# Designing a nanobody against nitrogen regulatory protein P-II

The target is nitrogen regulatory protein P-II from Alphaproteobacteria: MITTFRRQKIEILVDAPLVRRVAAAAAGVGIVHYTLVPTLGGVGARGAWSDDQVTGAEAKVLFVAVTGEEKAEALATALAPLLDSHGLMLMIGPVEVVRGEKF

The starting nanobody, numbered sequentially along its chain: QVQLQESGGGLVQPGGSLRLSCAASGDVSSINILGWYRQSPGKQRELVATILSSGMTIHVYSVKGRFTISRENAKNAWYLQMNSLKPEDTGVYYCHAVLLDLRLSWGQGTQVTVSS

Modelled complex:
Amino acid sequence: MITTFRRQKIEILVDAPLVRRVAAAAAGVGIVHYTLVPTLGGVGARGAWSDDQVTGAEAKVLFVAVTGEEKAEALATALAPLLDSHGLMLMIGPVEVVRGEKF
Amino acid sequence: QVQLQESGGGLVQPGGSLRLSCAASGDVSSINILGWYRQSPGKQRELVATILSSGMTIHVYSVKGRFTISRENAKNAWYLQMNSLKPEDTGVYYCHAVLLDLRLSWGQGTQVTVSS
Repeated sequence: MITTFRRQKIEILVDAPLVRRVAAAAAGVGIVHYTLVPTLGGVGARGAWSDDQVTGAEAKVLFVAVTGEEKAEALATALAPLLDSHGLMLMIGPVEVVRGEKF
Repeated sequence: QVQLQESGGGLVQPGGSLRLSCAASGDVSSINILGWYRQSPGKQRELVATILSSGMTIHVYSVKGRFTISRENAKNAWYLQMNSLKPEDTGVYYCHAVLLDLRLSWGQGTQVTVSS
């Protein structure tokens, strides 16, 4: 049994052209460490998307960060008005991390 | 578009206080996140404190209890009250806005120097 620490994982699915703007909002609340994960495609409430190179359309990127509760709440508050207008899917959940001082 | 102008920097002894001001003009209602950043020589710009349009504030650990970010709606101005200043607080302080369409705006910076 190892010691773990409670933090918040943030995942934001966003159109690829908007990912840098999402990262800027995160930086504005002090979230400066994150990972960008390209997606192959999927199906959501608004329909399907793909990284289809032939069309060049509709690629989405998953923004992933682990942070404290205060910063996670701040980012969620800032992005909440943009979810419908910018097509963001924002997920926040508790996560246990092994090296708590790094998050 | 939003334009930001900082003022209030200067030279102060350790333990002293300064209040920085950030005046905004243009489409001020579009500001979603306003933050104060600082940059020491040879280092990258870092967030110090932020206030969201909702009123929620964040202060980084090194300034909690010493610095307070606030907004004066009637003047379209934001403030950073800096108390109990330390030499490590020395740097150029910038205000920065993230707009509702996620575009960014920076001020030009104001120098804060804390020396004995």

All structures and binding outcomes here are predictions from a modelled interface, not measurements.

1. Problem: What does the charge reversal D101R do in the binder's CDR3? Solution: Predicted binding is far weaker, and the starting design remains the incumbent. Asp101 makes a backbone hydrogen bond to target Arg21, whereas the variant cannot be placed reliably on the target. A long, positive side chain may be repelled by that nearby arginine.

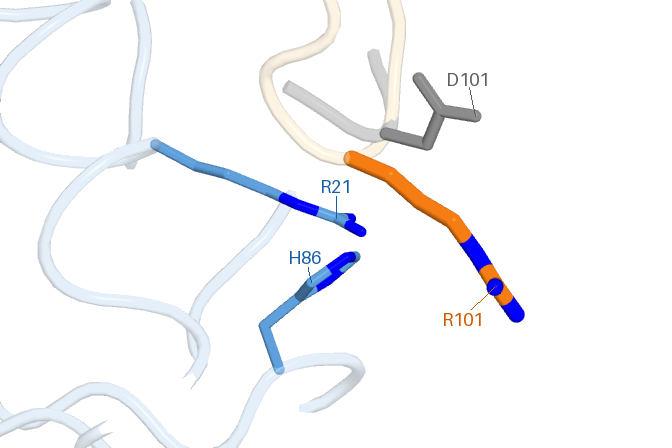
D101R overlaid on the earlier design's pose near target Arg21 and His86, with the old side chain gray, the new one orange and target residues blue. In every panel, a dashed line is a polar contact in that particular model; the discussion ignores those that don't recur across predictions.

2. Problem: How does the binder fare with I58Y in CDR2 and L102V in CDR3? Solution: It ranks far worse than the incumbent. Ile58 rests against target Val29, Glu70, Lys71 and Ala74, and Leu102 against target Arg21 and Leu82. The variant's position is uncertain. Tyrosine might crowd the first patch or valine fall short of the second, but their effects cannot be separated.

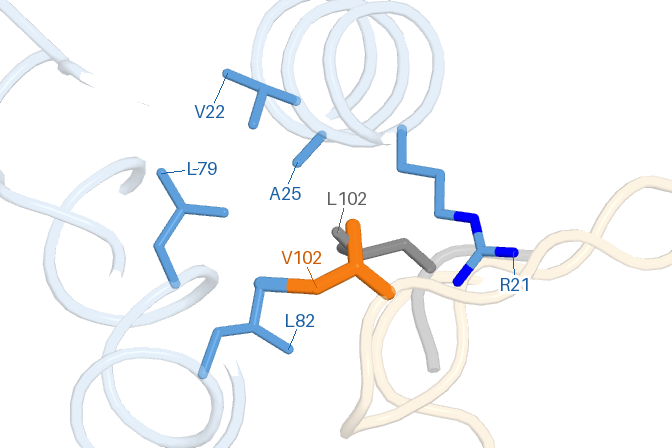
L102V with target Arg21, Val22, Ala25, Leu79 and Leu82.

3. Problem: What happens when N32K in CDR1 accompanies D101R? Solution: The variant scores far below the incumbent. Asn32 hydrogen-bonds to the backbone of target Ala78, but without a dependable model of the variant, the fate of that bond is unknown. D101R alone already causes a large drop, so this says little about lysine at position 32.

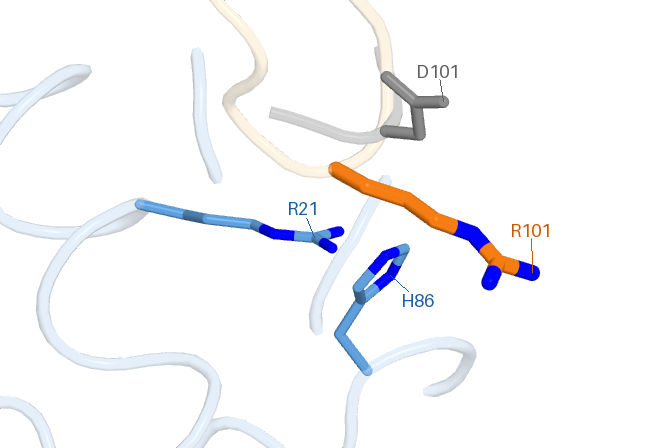
D101R superimposed on the earlier design's pose, with target Arg21 and His86.

4. Problem: What follows from shrinking two leucines, with L52G in CDR2 and L100V in CDR3? Solution: The modelled interface deteriorates sharply, and neither edit is kept. Leu52 covers target Ala74, Thr77 and Ala78, while Leu100 only grazes target Leu82 and His86. No clear binding arrangement emerges for the variant. Glycine plausibly removes useful packing and loosens the loop, although valine may contribute too.

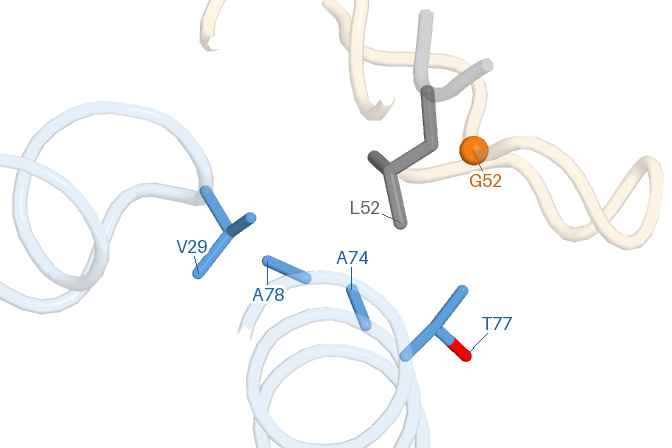
L52G with target Val29, Ala74, Thr77 and Ala78.

5. Problem: How does T57V, which trades a hydroxyl for a methyl group in CDR2, compare? Solution: It ranks about the same, so the incumbent stays. Threonine and valine both just brush target Glu70, which suggests that the interface makes little use of this hydroxyl.

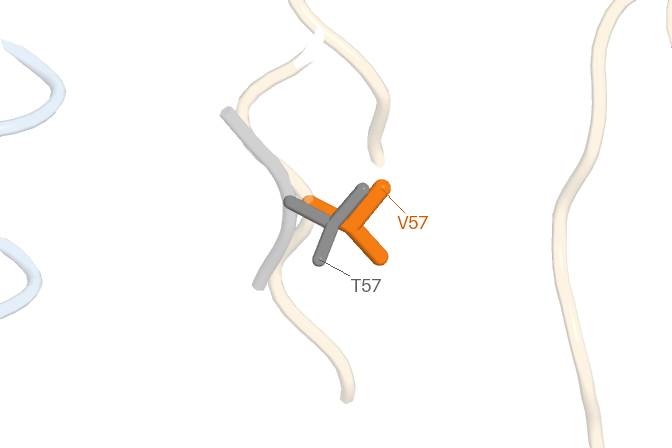
T57V, with no target residue close enough to be drawn.

6. Problem: What is the effect of making CDR3 more polar with L100Q and L104Q? Solution: The pair is computed to be unfavorable and is set aside. Leu100 lies at the fringe of target Leu82 and His86, and Leu104 meets target Ala24. The glutamines' contacts cannot be assigned with confidence. Their amides may suit this largely nonpolar surface poorly, though either edit could be responsible.

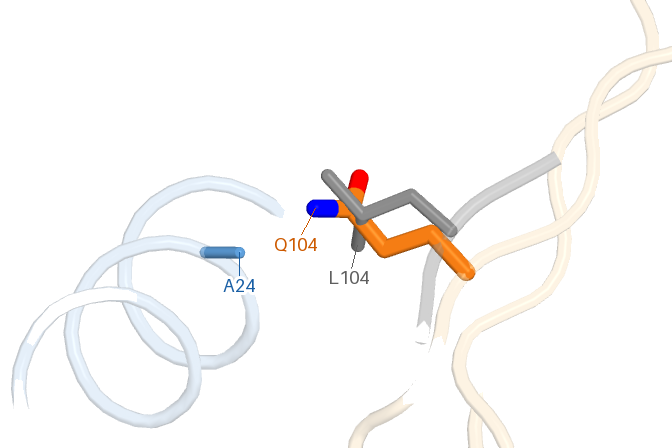
L104Q with target Ala24.

7. Problem: Where do two aromatic edits, L52F and L104F, leave the design? Solution: It scores far below the incumbent. Leu52 sits on the target helix bearing Ala74, Thr77 and Ala78, and Leu104 on target Ala24, but the variant finds no convincing orientation. One or both sites may lack room for a rigid ring.

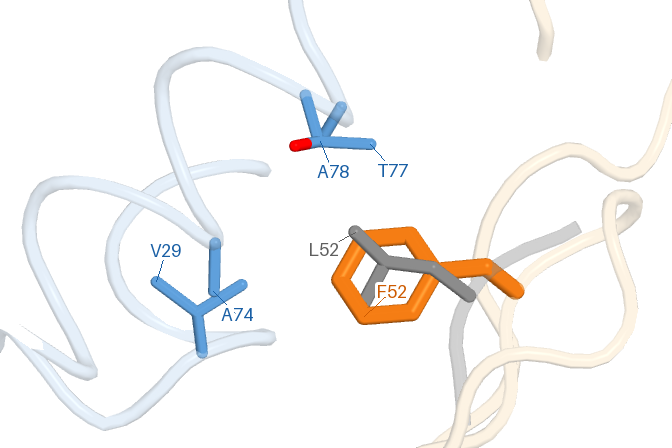
L52F with target Val29, Ala74, Thr77 and Ala78.

8. Problem: What does a ring in CDR3, introduced by L100F, do to the interface? Solution: The modelled interface improves, and this variant becomes the incumbent. Where leucine hardly reaches target Leu82 and His86, phenylalanine packs against target Pro81 and Leu82. Binder Asp101 loses its backbone hydrogen bond to target Arg21, but the added nonpolar contact appears to outweigh that loss.

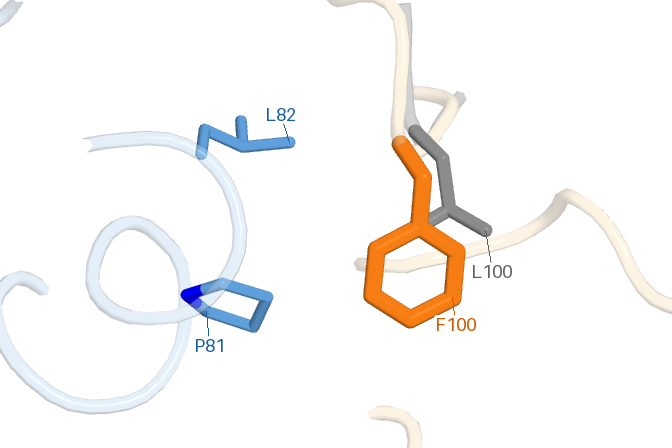
L100F with target Pro81 and Leu82.

9. Problem: How does the new incumbent respond to S54N in CDR2? Solution: Predicted binding is essentially unchanged, and Ser54 is retained. Either side chain makes only glancing contact with target Thr77, so the longer amide seems to find nothing further to engage.

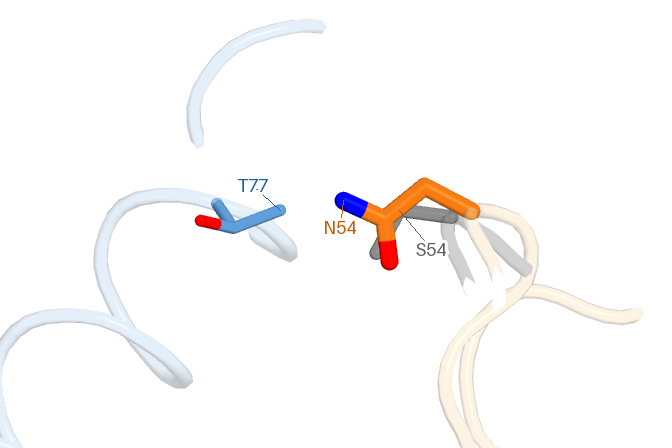
S54N with target Thr77.

10. Problem: What comes of combining L52F in CDR2 with V98F in CDR3? Solution: The variant ranks far worse and is discarded. In the incumbent, Leu52 contacts target Ala74, Thr77 and Ala78, and Val98 contacts target Ala25. The variant has no trustworthy placement. Suspicion falls on L52F, shared with variant 7, but neither variant isolates it.

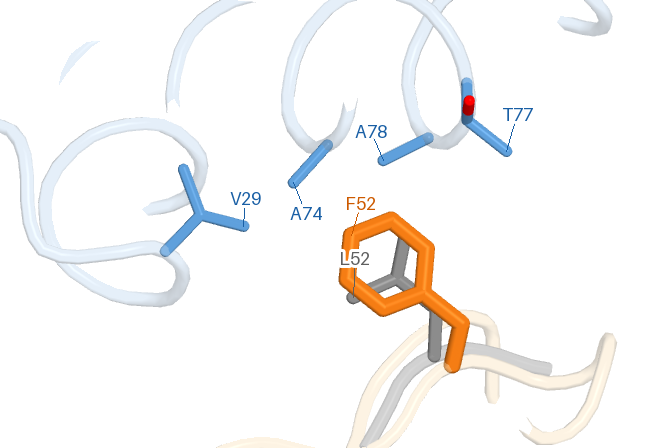
L52F overlaid on the earlier design's pose, with target Val29, Ala74, Thr77 and Ala78.

11. Problem: What happens with I33T, a smaller and more polar residue in CDR1? Solution: Predicted binding is much weaker, so Ile33 stays. Isoleucine nestles against target Ala25, Gly28 and Ala78, spanning two helices, while the threonine variant has no well-defined bound position. These tiny target residues probably leave a hollow that needs a nonpolar side chain to fill it.

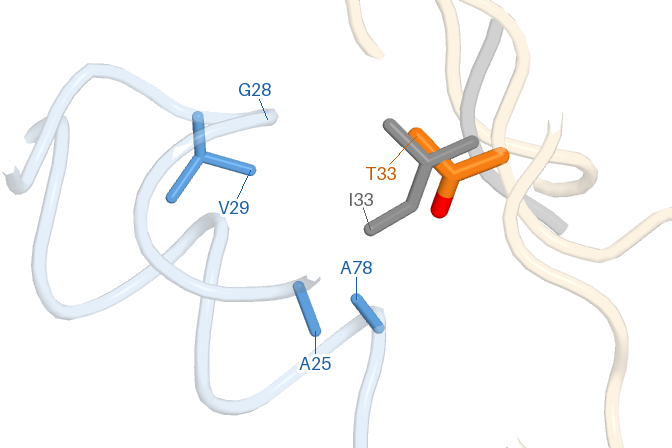
I33T with target Ala25, Gly28, Val29 and Ala78.

12. Problem: How does a negative charge in CDR2, from I58E, affect the ranking? Solution: The variant ranks far worse than the incumbent. Ile58 lies against target Val29, Glu70, Lys71 and Ala74, and with glutamate the complex cannot be modelled reliably. Although target Lys71 offers an opposite charge, burying a carboxylate beside target Val29 and Glu70 is likely to be costly.

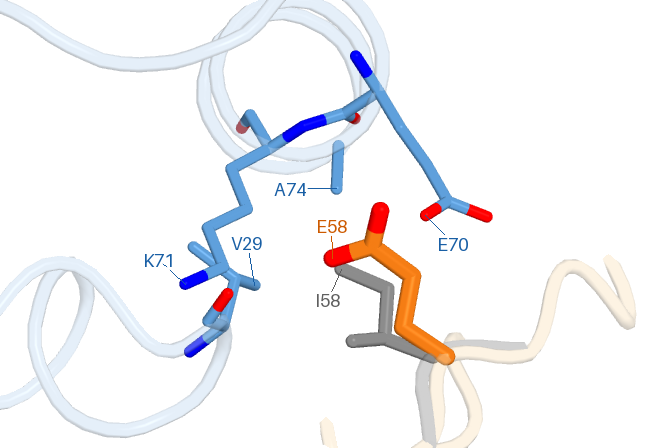
I58E superimposed on the earlier design's pose, with target Val29, Glu70, Lys71 and Ala74.

13. Problem: What does the single CDR2 edit L52W do? Solution: It is computed to be highly unfavorable, and Leu52 stays. Leucine's fit against target Ala74, Thr77 and Ala78 gives way to an uncertain binding mode. Together with the paired variants containing glycine or phenylalanine here, this suggests a space suited to about leucine's size and shape.

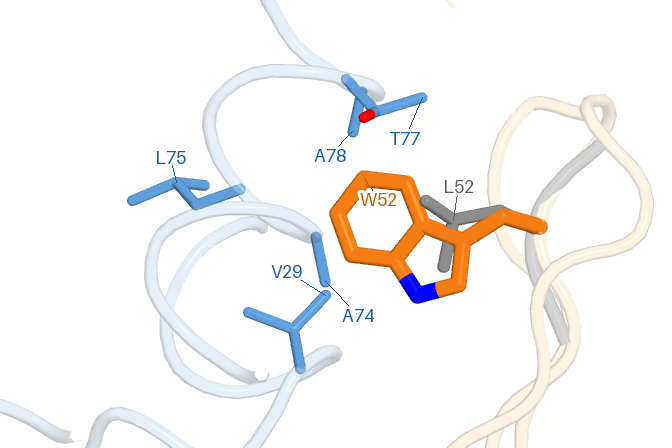
L52W laid onto the earlier design's pose, with target Val29, Ala74, Leu75, Thr77 and Ala78.

14. Problem: What results from adding a positive charge to CDR2 with M56R? Solution: The modelled interface deteriorates greatly, and the incumbent stands. Met56 packs against target Glu73 and Ala74. Arginine keeps the Glu73 contact and adds a salt bridge to it, but gives up Ala74, while binder Leu52 loses target Ala78. The ion pair apparently cannot repay the lost nonpolar packing.

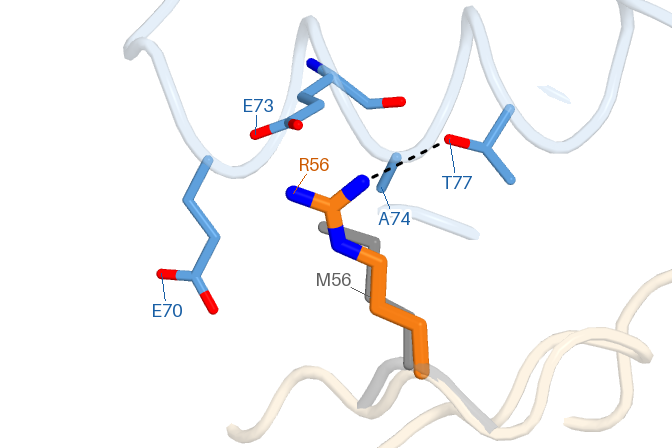
M56R with target Glu70, Glu73, Ala74 and Thr77.

15. Problem: How does I58T fare alongside the reversion F100L? Solution: The pair scores far below the incumbent. The edits replace Ile58, on target Val29, Glu70, Lys71 and Ala74, and Phe100, on target Pro81 and Leu82, leaving the binder's placement unresolved. Reversion presumably gives back the earlier gain. However, the starting design has a defined interface with Leu100, so the smaller, polar Thr58 probably does harm as well.

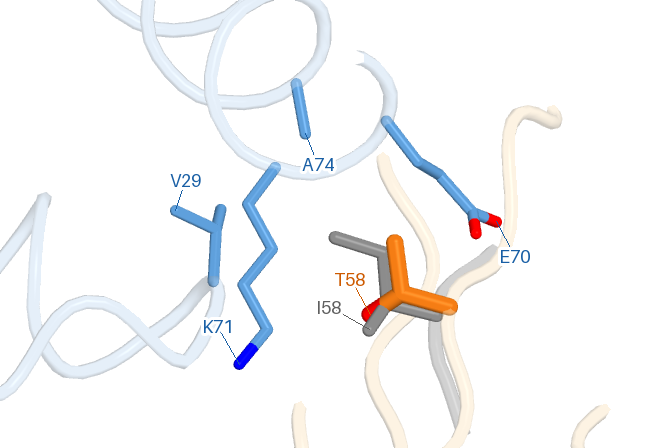
I58T with target Val29, Glu70, Lys71 and Ala74.

16. Problem: What happens when V98W puts a much larger side chain into CDR3? Solution: Predicted binding is stronger, and V98W joins L100F in the incumbent. Valine contacts only target Ala25. Tryptophan reaches target Arg21, Ala24, Ala25, Leu79 and Leu82, and hydrogen-bonds to the Arg21 backbone. Binder Leu102 meanwhile trades target Leu82 for Leu18. The indole seems to fill unused space between the helices while supplying a hydrogen-bond donor.

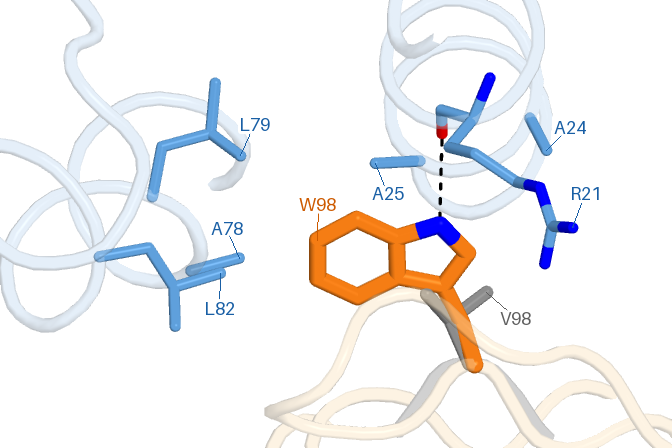
V98W with target Arg21, Ala24, Ala25, Ala78, Leu79 and Leu82.

17. Problem: How does a flexible side chain at the same position, W98M, compare? Solution: It ranks worse, so Trp98 is kept. Methionine holds on to target Ala24 and Ala25 but loses the hydrogen bond and the packing with target Arg21, Leu79 and Leu82. Binder Leu102 shifts back from target Leu18 to Leu82. Nonpolar character alone appears insufficient to replace tryptophan's breadth and ring NH.

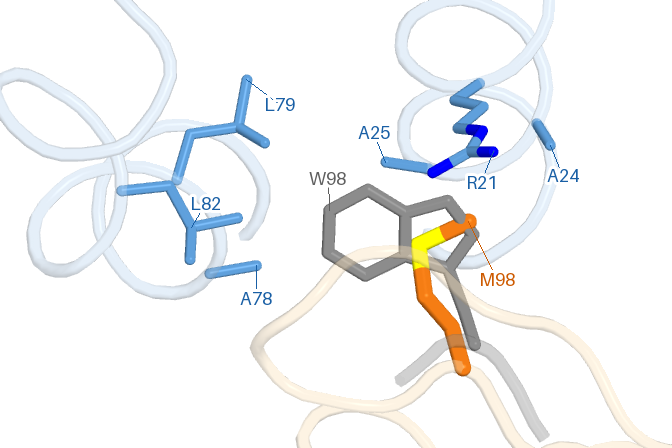
W98M with target Arg21, Ala24, Ala25, Ala78, Leu79 and Leu82.

18. Problem: What do the adjacent CDR3 edits D101S and L102F do together? Solution: The variant scores above the incumbent and replaces it. Asp101 by now only skims target His86, and serine has no persistent target contact. Phe102 keeps leucine's contacts with target Leu18, Arg21 and His86, adding Leu82 and a backbone hydrogen bond to Arg21. Binder Leu104 also gains contact with target Arg21. Broader packing is a plausible explanation, but neither edit is tested alone.

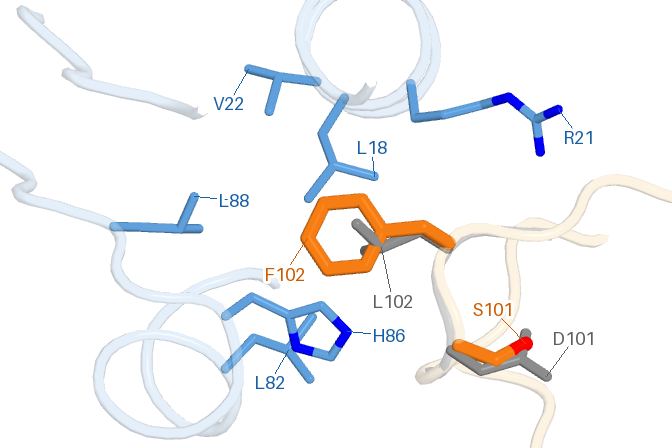
L102F and D101S with target Leu18, Arg21, Val22, Leu82, His86 and Leu88.

The best design overall carries V98W, L100F, D101S and L102F. It ranks far better than the starting design, and its interface is predicted with confidence.

Its sequence: QVQLQESGGGLVQPGGSLRLSCAASGDVSSINILGWYRQSPGKQRELVATILSSGMTIHVYSVKGRFTISRENAKNAWYLQMNSLKPEDTGVYYCHAWLFSFRLSWGQGTQVTVSS

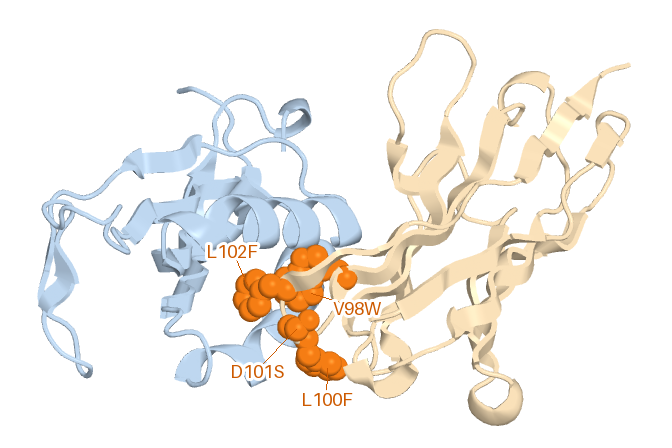
The whole final complex, with the target pale blue, the binder pale orange and the side chains that differ from the start as orange spheres.

## What this target wants from a binder

The predictions favor aromatic side chains in CDR3, against the target patch around Arg21 and Leu82. Binder position 98 does best with tryptophan, which spans two helices and bonds to the target backbone, and position 100 prefers phenylalanine to leucine. Phe102 extends the packing, though its support comes only in combination with Ser101. Binder Leu104 borders this patch at target Arg21 and Ala24.

Around target Ala74 and Ala78, the predictions favor keeping the binder's medium-sized nonpolar residues: Ile33, Leu52, Met56 and Ile58. The final model also retains hydrogen bonds from binder Asn32 and Thr50 to the backbones of target Ala78 and Gly28, respectively. From the framework, binder Leu47 contacts target Gly28 and Val29, and binder Lys64 forms a salt bridge with target Glu70. No variant isolates the value of these supporting contacts.

The predictions argue against threonine at binder position 33, tryptophan at 52, glutamate at 58 and arginine at 56 or 101. Paired edits also cast doubt on glycine or phenylalanine at 52, tyrosine or threonine at 58, and glutamine at 100 and 104. Conservative edits at 54 and 57 make little difference. Overall, the predictions favor preserving the close nonpolar fit of CDR1 and CDR2 while filling the space beside CDR3.